Side-chain changes in a minibinder against an archaeal ParE toxin

The site addressed here on the ParE toxin, part of the parDE type II toxin-antitoxin system of an uncultured archaeon, poses a mixed chemical problem. Nonpolar side chains lie among acidic and basic ones, so a binder must cover the former without leaving the latter stranded from water or polar partners. All structures and binding effects described here are computational estimates that only experiments could confirm.

Target sequence: MYRVIYTHVFEKTIKKFKKDKGLVVELKKKIEKLFSNPLIGKPLESPLGNFRSIRVKGKYRLVYKLNENDKELFLVAFGHRKNIYELLVLASRKGELR

Starting binder, 70 residues: SALDNLSPEHREAVEIIVAAMKHASDQGEVTSSEVRTTAKRVFGKDANLDDVLAALREGLARRGVRIVPQ

Co-folded model of the target and the binder:
């Protein structure tokens, strides 16, 4: 029973991928699995220790944050593994990694 | 350490990058091209590229991530 929150970075990135139907389908499947079990993602290391990620269609990563105390699921960033680093820095600069 | 040559904002960015690279790396490895491309995309002309690359190399090494040729 988690409340879902989207970052601005995440929303912009999703719009970029909307034409890749196969990727969108797999992303939606992974998000549904997160609602059922938000612990399935691999935890990151400090300073990102509160974040997790899962693979989507092999080379893509969905980064999210789980706040158990407040029952919140933040969808932080989505992208190709090589671009995810840039997206996380951008989210940090916008104050979206709390 | 190489982080001492960076602003606090750039240090934070480097630490985010190395943690994310550790997490997303295949078999604890990243390519030299991937590191350089990320540095350029994230920092652009706002930082000395050599200082950023030194900090990234140092941070990756601390986390056990090897930088391999393209």

In the starting model, the binder's first helix lies against a target loop spanning Glu45 to Leu48 and a helical stretch that includes Tyr85, Leu88 and Val89. Its second helix meets that stretch from Arg81 to Arg93, and Arg63 in its third helix reaches the loop. Each variant makes one change to the best design so far and is compared with that design.

E12S can be called neutral for predicted binding. Glu12, in the binder's first helix, hydrogen bonds to the target's Ser92, while the shorter serine cannot be placed with confidence. The even result suggests that this hydrogen bond contributes little, and the starting design is retained.

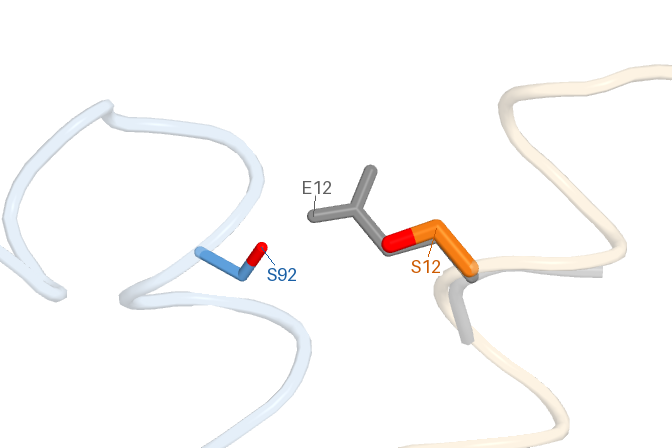
E12S is shown near Ser92, with the old side chain in gray, the new one in orange and the target in blue. Here and below, any dashes link polar atoms that lie close in one sampled model; a bond that most other predictions lack is treated as absent in the text.

M21P is expected to weaken binding. Met21, also in the first helix, rests against the target's Tyr85, and the proline variant yields no reliable bound arrangement. Proline lacks a backbone amide hydrogen and tends to distort helices, which could disturb this whole face of the binder. Methionine stays.

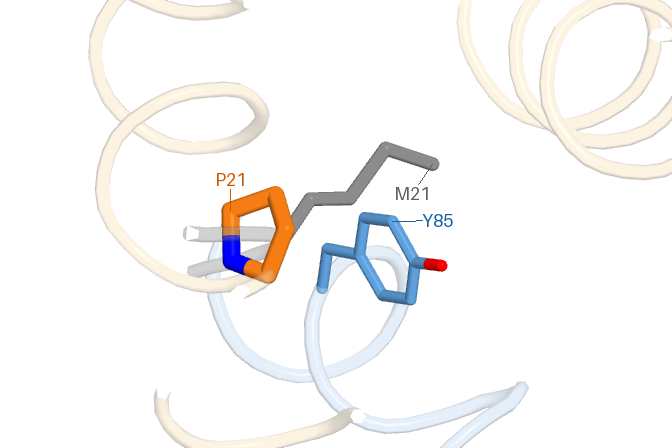
M21P is shown with the target's Tyr85.

Set against the best design so far, E15L roughly matches it in predicted binding. Leucine lies against the target's Pro47, as glutamate does at this first-helix position. Elsewhere, the binder's Glu9 loses its salt bridge to Arg93, and its His23 loses a hydrogen bond to the Pro43 backbone. A more hydrophobic partner for Pro47 brings no net gain, and the change is dropped.

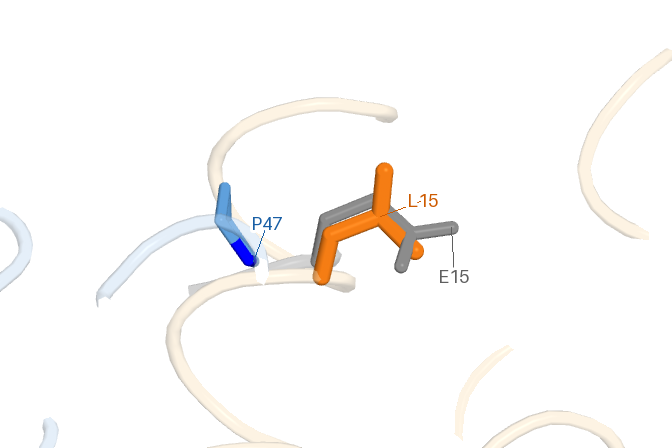
E15L is shown with the target's Pro47.

With E15R, the binder ends up binding better in the prediction. Arginine also leans on Pro47, so the contacts do not explain the gain. Since leucine removes the negative charge without benefit, the added positive charge may matter, perhaps through long-range attraction to the target's Glu45. This variant becomes the best design so far.

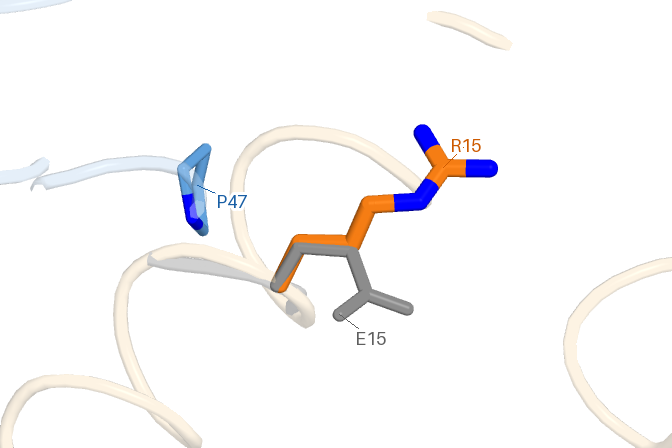
E15R is shown with the target's Pro47.

R63Y counts as neutral for modelled binding. The binder's Arg63 forms a salt bridge with Glu45 and a hydrogen bond to the Ser46 backbone. Tyrosine preserves the hydrogen bond and packs against Glu45 instead. The binder's Lys22 also loses its salt bridge to Glu45, while its Ala19 gains contact with that residue and its Asp26 pairs with Arg55. These exchanges appear to cancel, and arginine stays.

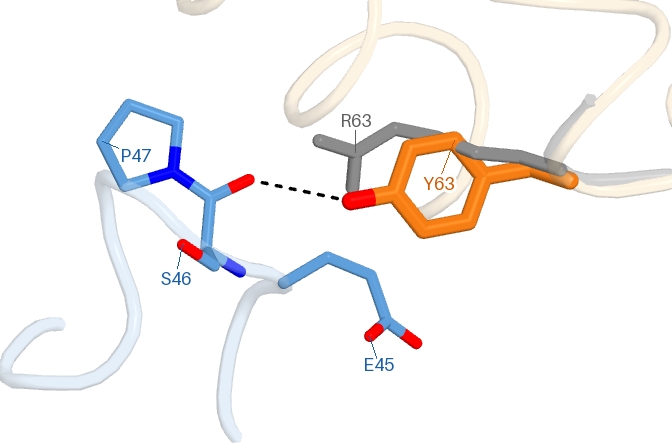
R63Y is shown with the target's Glu45, Ser46 and Pro47.

M21Y is expected to leave binding about as it is. Like methionine, tyrosine lies against the target's Tyr85. The binder's Ala24 gains contact with Tyr85, and its His23 backbone and Asp26 engage Arg61, but Glu34 lets go of Tyr85 and His23 loses its hydrogen bond to Ser53. Position 21 thus seems to accept another large, helix-compatible residue without profiting from it. The change is not kept.

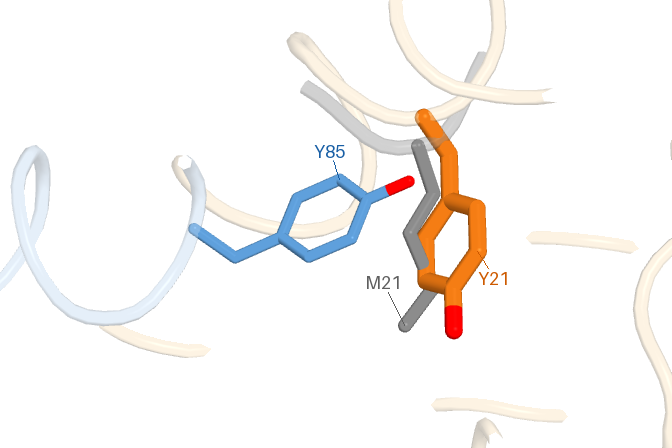
M21Y is shown with the target's Tyr85.

Compared with the best design so far, A19M falls far short in predicted binding. Ala19, in the first helix, only grazes the target loop from Glu45 to Leu48, and the methionine variant has no dependable placement. The sparse contact probably reflects a close approach that leaves room for little more than a methyl group. Alanine is retained.

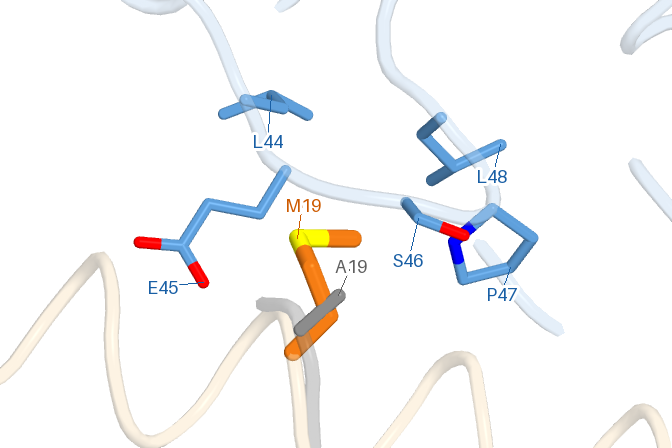
A19M is shown with the target's Leu44, Glu45, Ser46, Pro47 and Leu48.

As for H23F, the binder is predicted to bind worse. His23, one helical turn further on, touches the target's Lys42, Leu44 and Ser53, and hydrogen bonds to Ser53 and the Pro43 backbone. The bound arrangement with phenylalanine is uncertain. Its ring is bulkier and cannot make these hydrogen bonds, so it likely suits this partly polar spot poorly. The change is discarded.

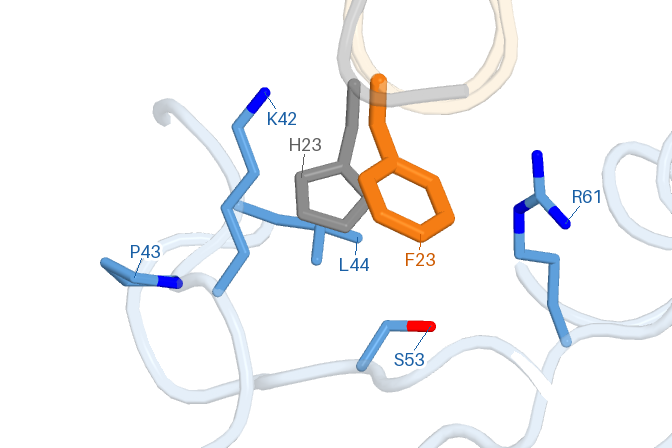
H23F is shown with the target's Lys42, Pro43, Leu44, Ser53 and Arg61.

A24L rates as a winner for predicted binding, by a wide margin. Ala24, late in the first helix, scarcely reaches the target's Arg61, Arg81 and Tyr85. Leucine packs against Ile84 and Arg61, and its backbone hydrogen bonds to Arg61, suggesting that it fills a space alanine leaves open. The binder's Asp26 also gains salt bridges to Arg55 and Arg61, and its His23 comes against Glu45. Together these apparently outweigh the loss of contact between Ile17 and the target's Tyr85, and between Lys22 and the target's Glu45. The best design so far now carries E15R and A24L.

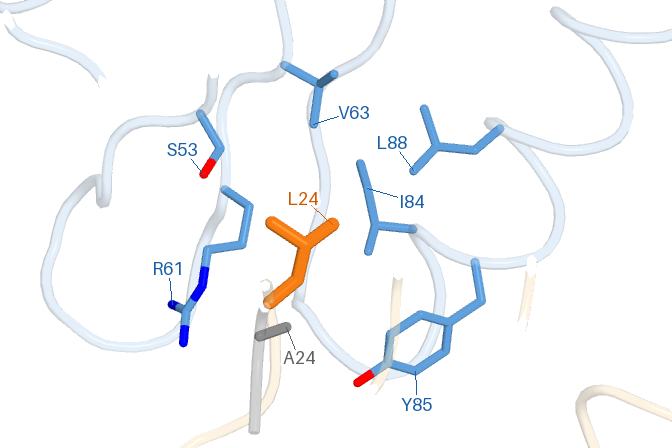
A24L is shown with the target's Ser53, Arg61, Val63, Ile84, Tyr85 and Leu88.

L49E is expected to weaken binding. Neither leucine nor glutamate at this third-helix position makes a lasting contact with the target, although the binder's His23 shifts from Glu45 toward Lys42 and Ser53. The effect is presumably indirect: a charge in place of leucine may unsettle the packing of the binder's own helices. Leucine stays.

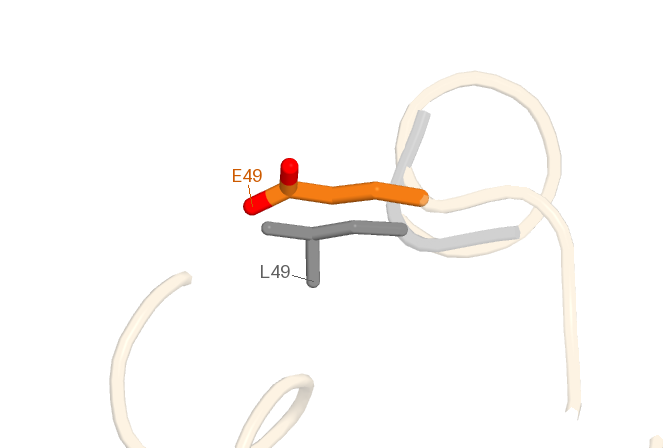
L49E is shown, with no target residue close enough to be drawn.

E12K underperforms the best design so far in computed binding. Glu12 now only brushes the target's Pro47, and lysine only brushes Ser92. The binder's Lys22 regains its salt bridge to Glu45, and its His23 again moves toward Lys42 and Ser53. These contacts do not account for the decline. Because serine is tolerated here on the starting design, an unfavorable positive charge is a likelier cause than loss of the acid. The change is dropped.

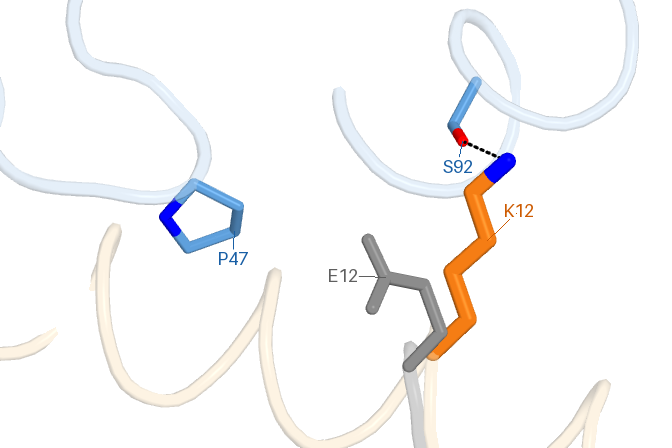
E12K is shown with the target's Pro47 and Ser92.

With E34D, the modelled binder ends up binding worse. Glu34, in the second helix, forms a salt bridge with the target's Arg81 and lies along Lys82. Aspartate loses the bridge and hardly meets Lys82. The charge is the same but the side chain is one methylene shorter, so reach appears to be what matters. Glutamate is retained.

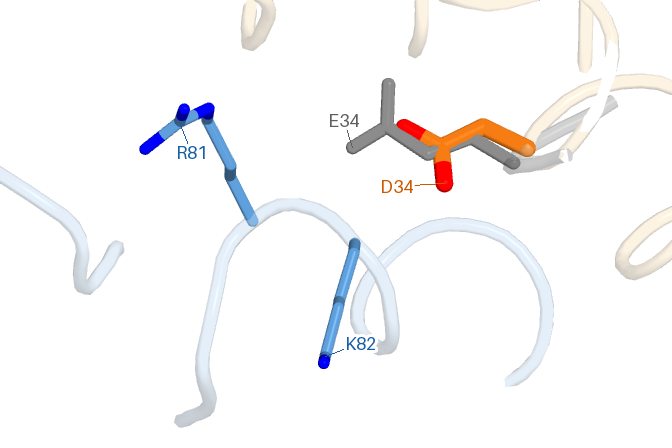
E34D is shown with the target's Arg81 and Lys82.

R41T counts as a loser for predicted binding. Arg41, also in the second helix, hydrogen bonds to the target's Asn83 and both packs against and forms a salt bridge with Glu86. Threonine keeps only the packing, while the binder's His23 trades Glu45 for Lys42 and the Pro43 backbone. A short, uncharged residue probably cannot replace arginine's polar links, and the change is not kept.

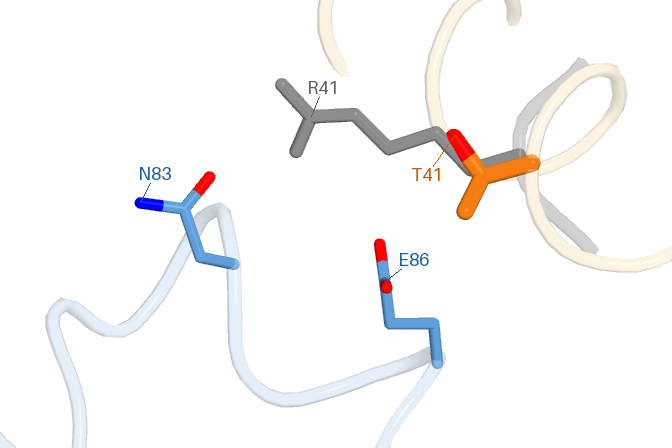
R41T is shown with the target's Asn83 and Glu86.

T38Y is expected to weaken binding greatly. Thr38 sits between Glu34 and Arg41 on the same helix and makes only glancing contact with the target's Lys82 and Tyr85. The tyrosine variant cannot be positioned reliably. As at position 19, light contact need not mean spare room, and the large ring may force the helices apart. Threonine stays.

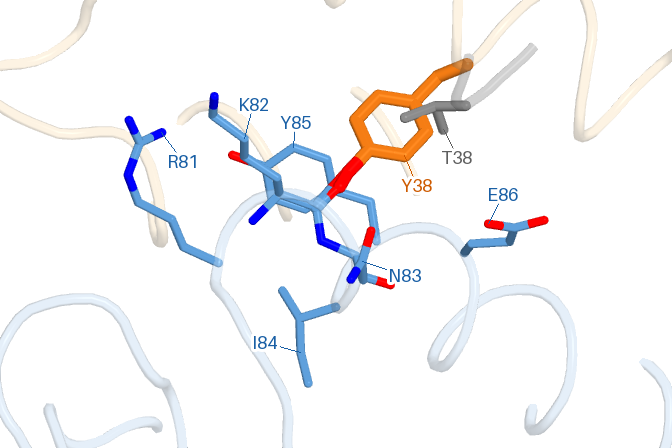
T38Y is shown with the target's Arg81, Lys82, Asn83, Ile84, Tyr85 and Glu86.

Against the best design so far, E9P comes out behind in predicted binding. Glu9, early in the first helix, forms a salt bridge with the target's Arg93, whereas proline makes no persistent contact. The lost charge pair may be responsible, although this variant cannot separate that from proline's effect on the backbone. The change is discarded.

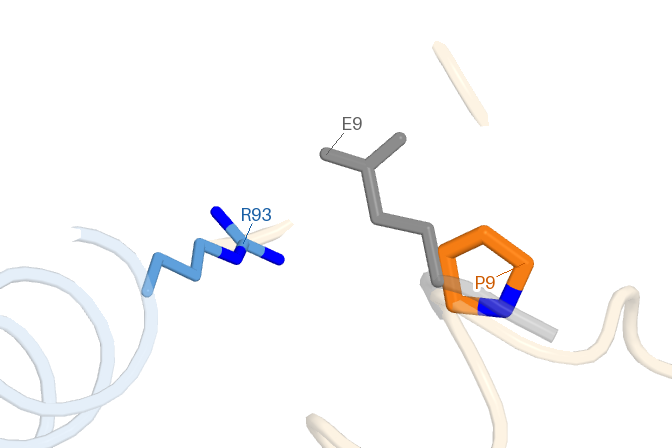
E9P is shown with the target's Arg93.

As for H23S, the binder is predicted to bind better. At this stage His23 lies against the target's Leu44 and Glu45 without hydrogen bonding. Serine keeps the Leu44 contact and adds a hydrogen bond to the Glu45 backbone. The binder's Lys22 returns to Glu45, its Leu24 reaches Tyr85 and its Glu34 hydrogen bonds to Tyr85, while Arg15 leaves Pro47. A small polar residue may let the helix settle more snugly, which also fits the phenylalanine result. H23S joins E15R and A24L in the best design so far.

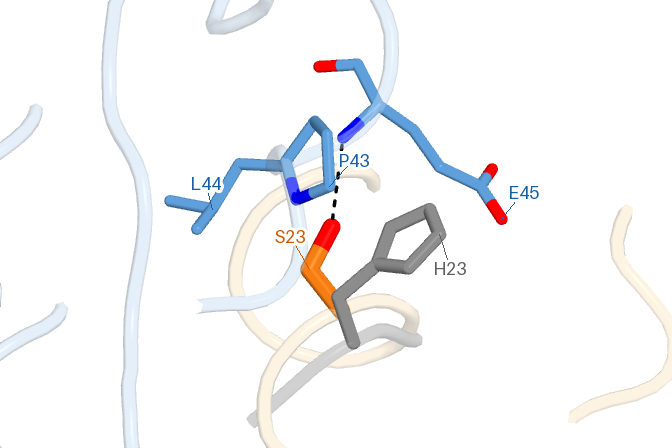
H23S is shown with the target's Pro43, Leu44 and Glu45.

T38V can be considered neutral for predicted binding. The binder's Thr38 now rests on the target's Tyr85, and the similarly shaped valine does the same. Taken with the tyrosine result, this suggests that size matters more here than the hydroxyl group. Threonine is retained.

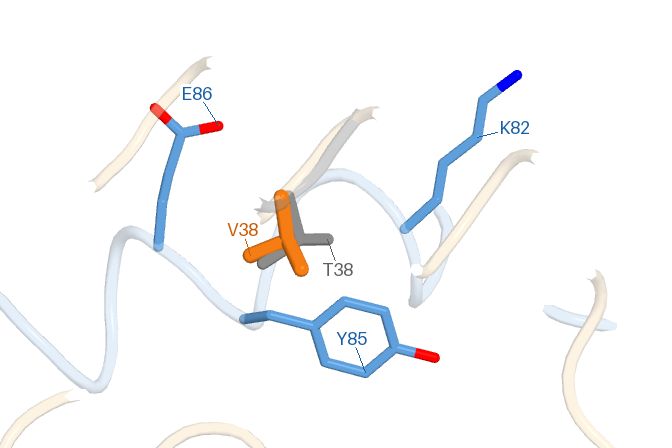
T38V is shown with the target's Lys82, Tyr85 and Glu86.

The best design overall carries E15R, H23S and A24L. Its predicted binding is far better than that of the starting design, and its interface is modelled with confidence.

Final binder: SALDNLSPEHREAVRIIVAAMKSLSDQGEVTSSEVRTTAKRVFGKDANLDDVLAALREGLARRGVRIVPQ

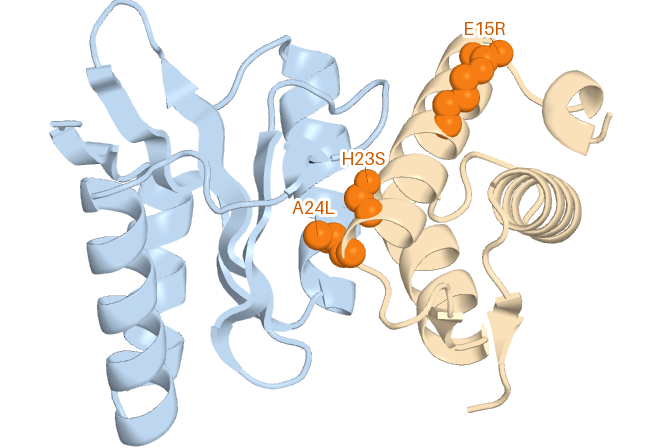
The final complex is shown with the target in pale blue, the binder in pale orange and the side chains that differ from the start as orange spheres.

For this target, the predictions favor a closely fitted nonpolar center bordered by charge pairs. The binder's Leu24, the source of the largest gain, lies against the target's Arg61, Ile84 and Tyr85. Position 21 covers Tyr85 about equally well with methionine or tyrosine. The binder's Ile16, Ile17, Ala20 and Val42 complete the packing over Leu48, Tyr85 and Val89, although none is varied here. Close approaches favor small residues: alanine at 19, serine at 23, and threonine or valine at 38.

Around that center, the predictions favor glutamate at 34 to reach the target's Arg81, and arginine at 41 to hydrogen bond near Asn83. The binder's Asp26, also untested, sits among the target's Arg55, Lys59, Arg61 and Arg81, while its Lys22 and Arg63 pair with Glu45, with tyrosine an even exchange at 63. Arginine is preferred at 15 and glutamate over proline at 9, although neither holds a steady contact in the final model. The changes to avoid, on these predictions, are bulky side chains at 19, 23 and 38, proline at 9 or 21, shorter residues at 34 and 41, lysine at 12, and glutamate in place of Leu49.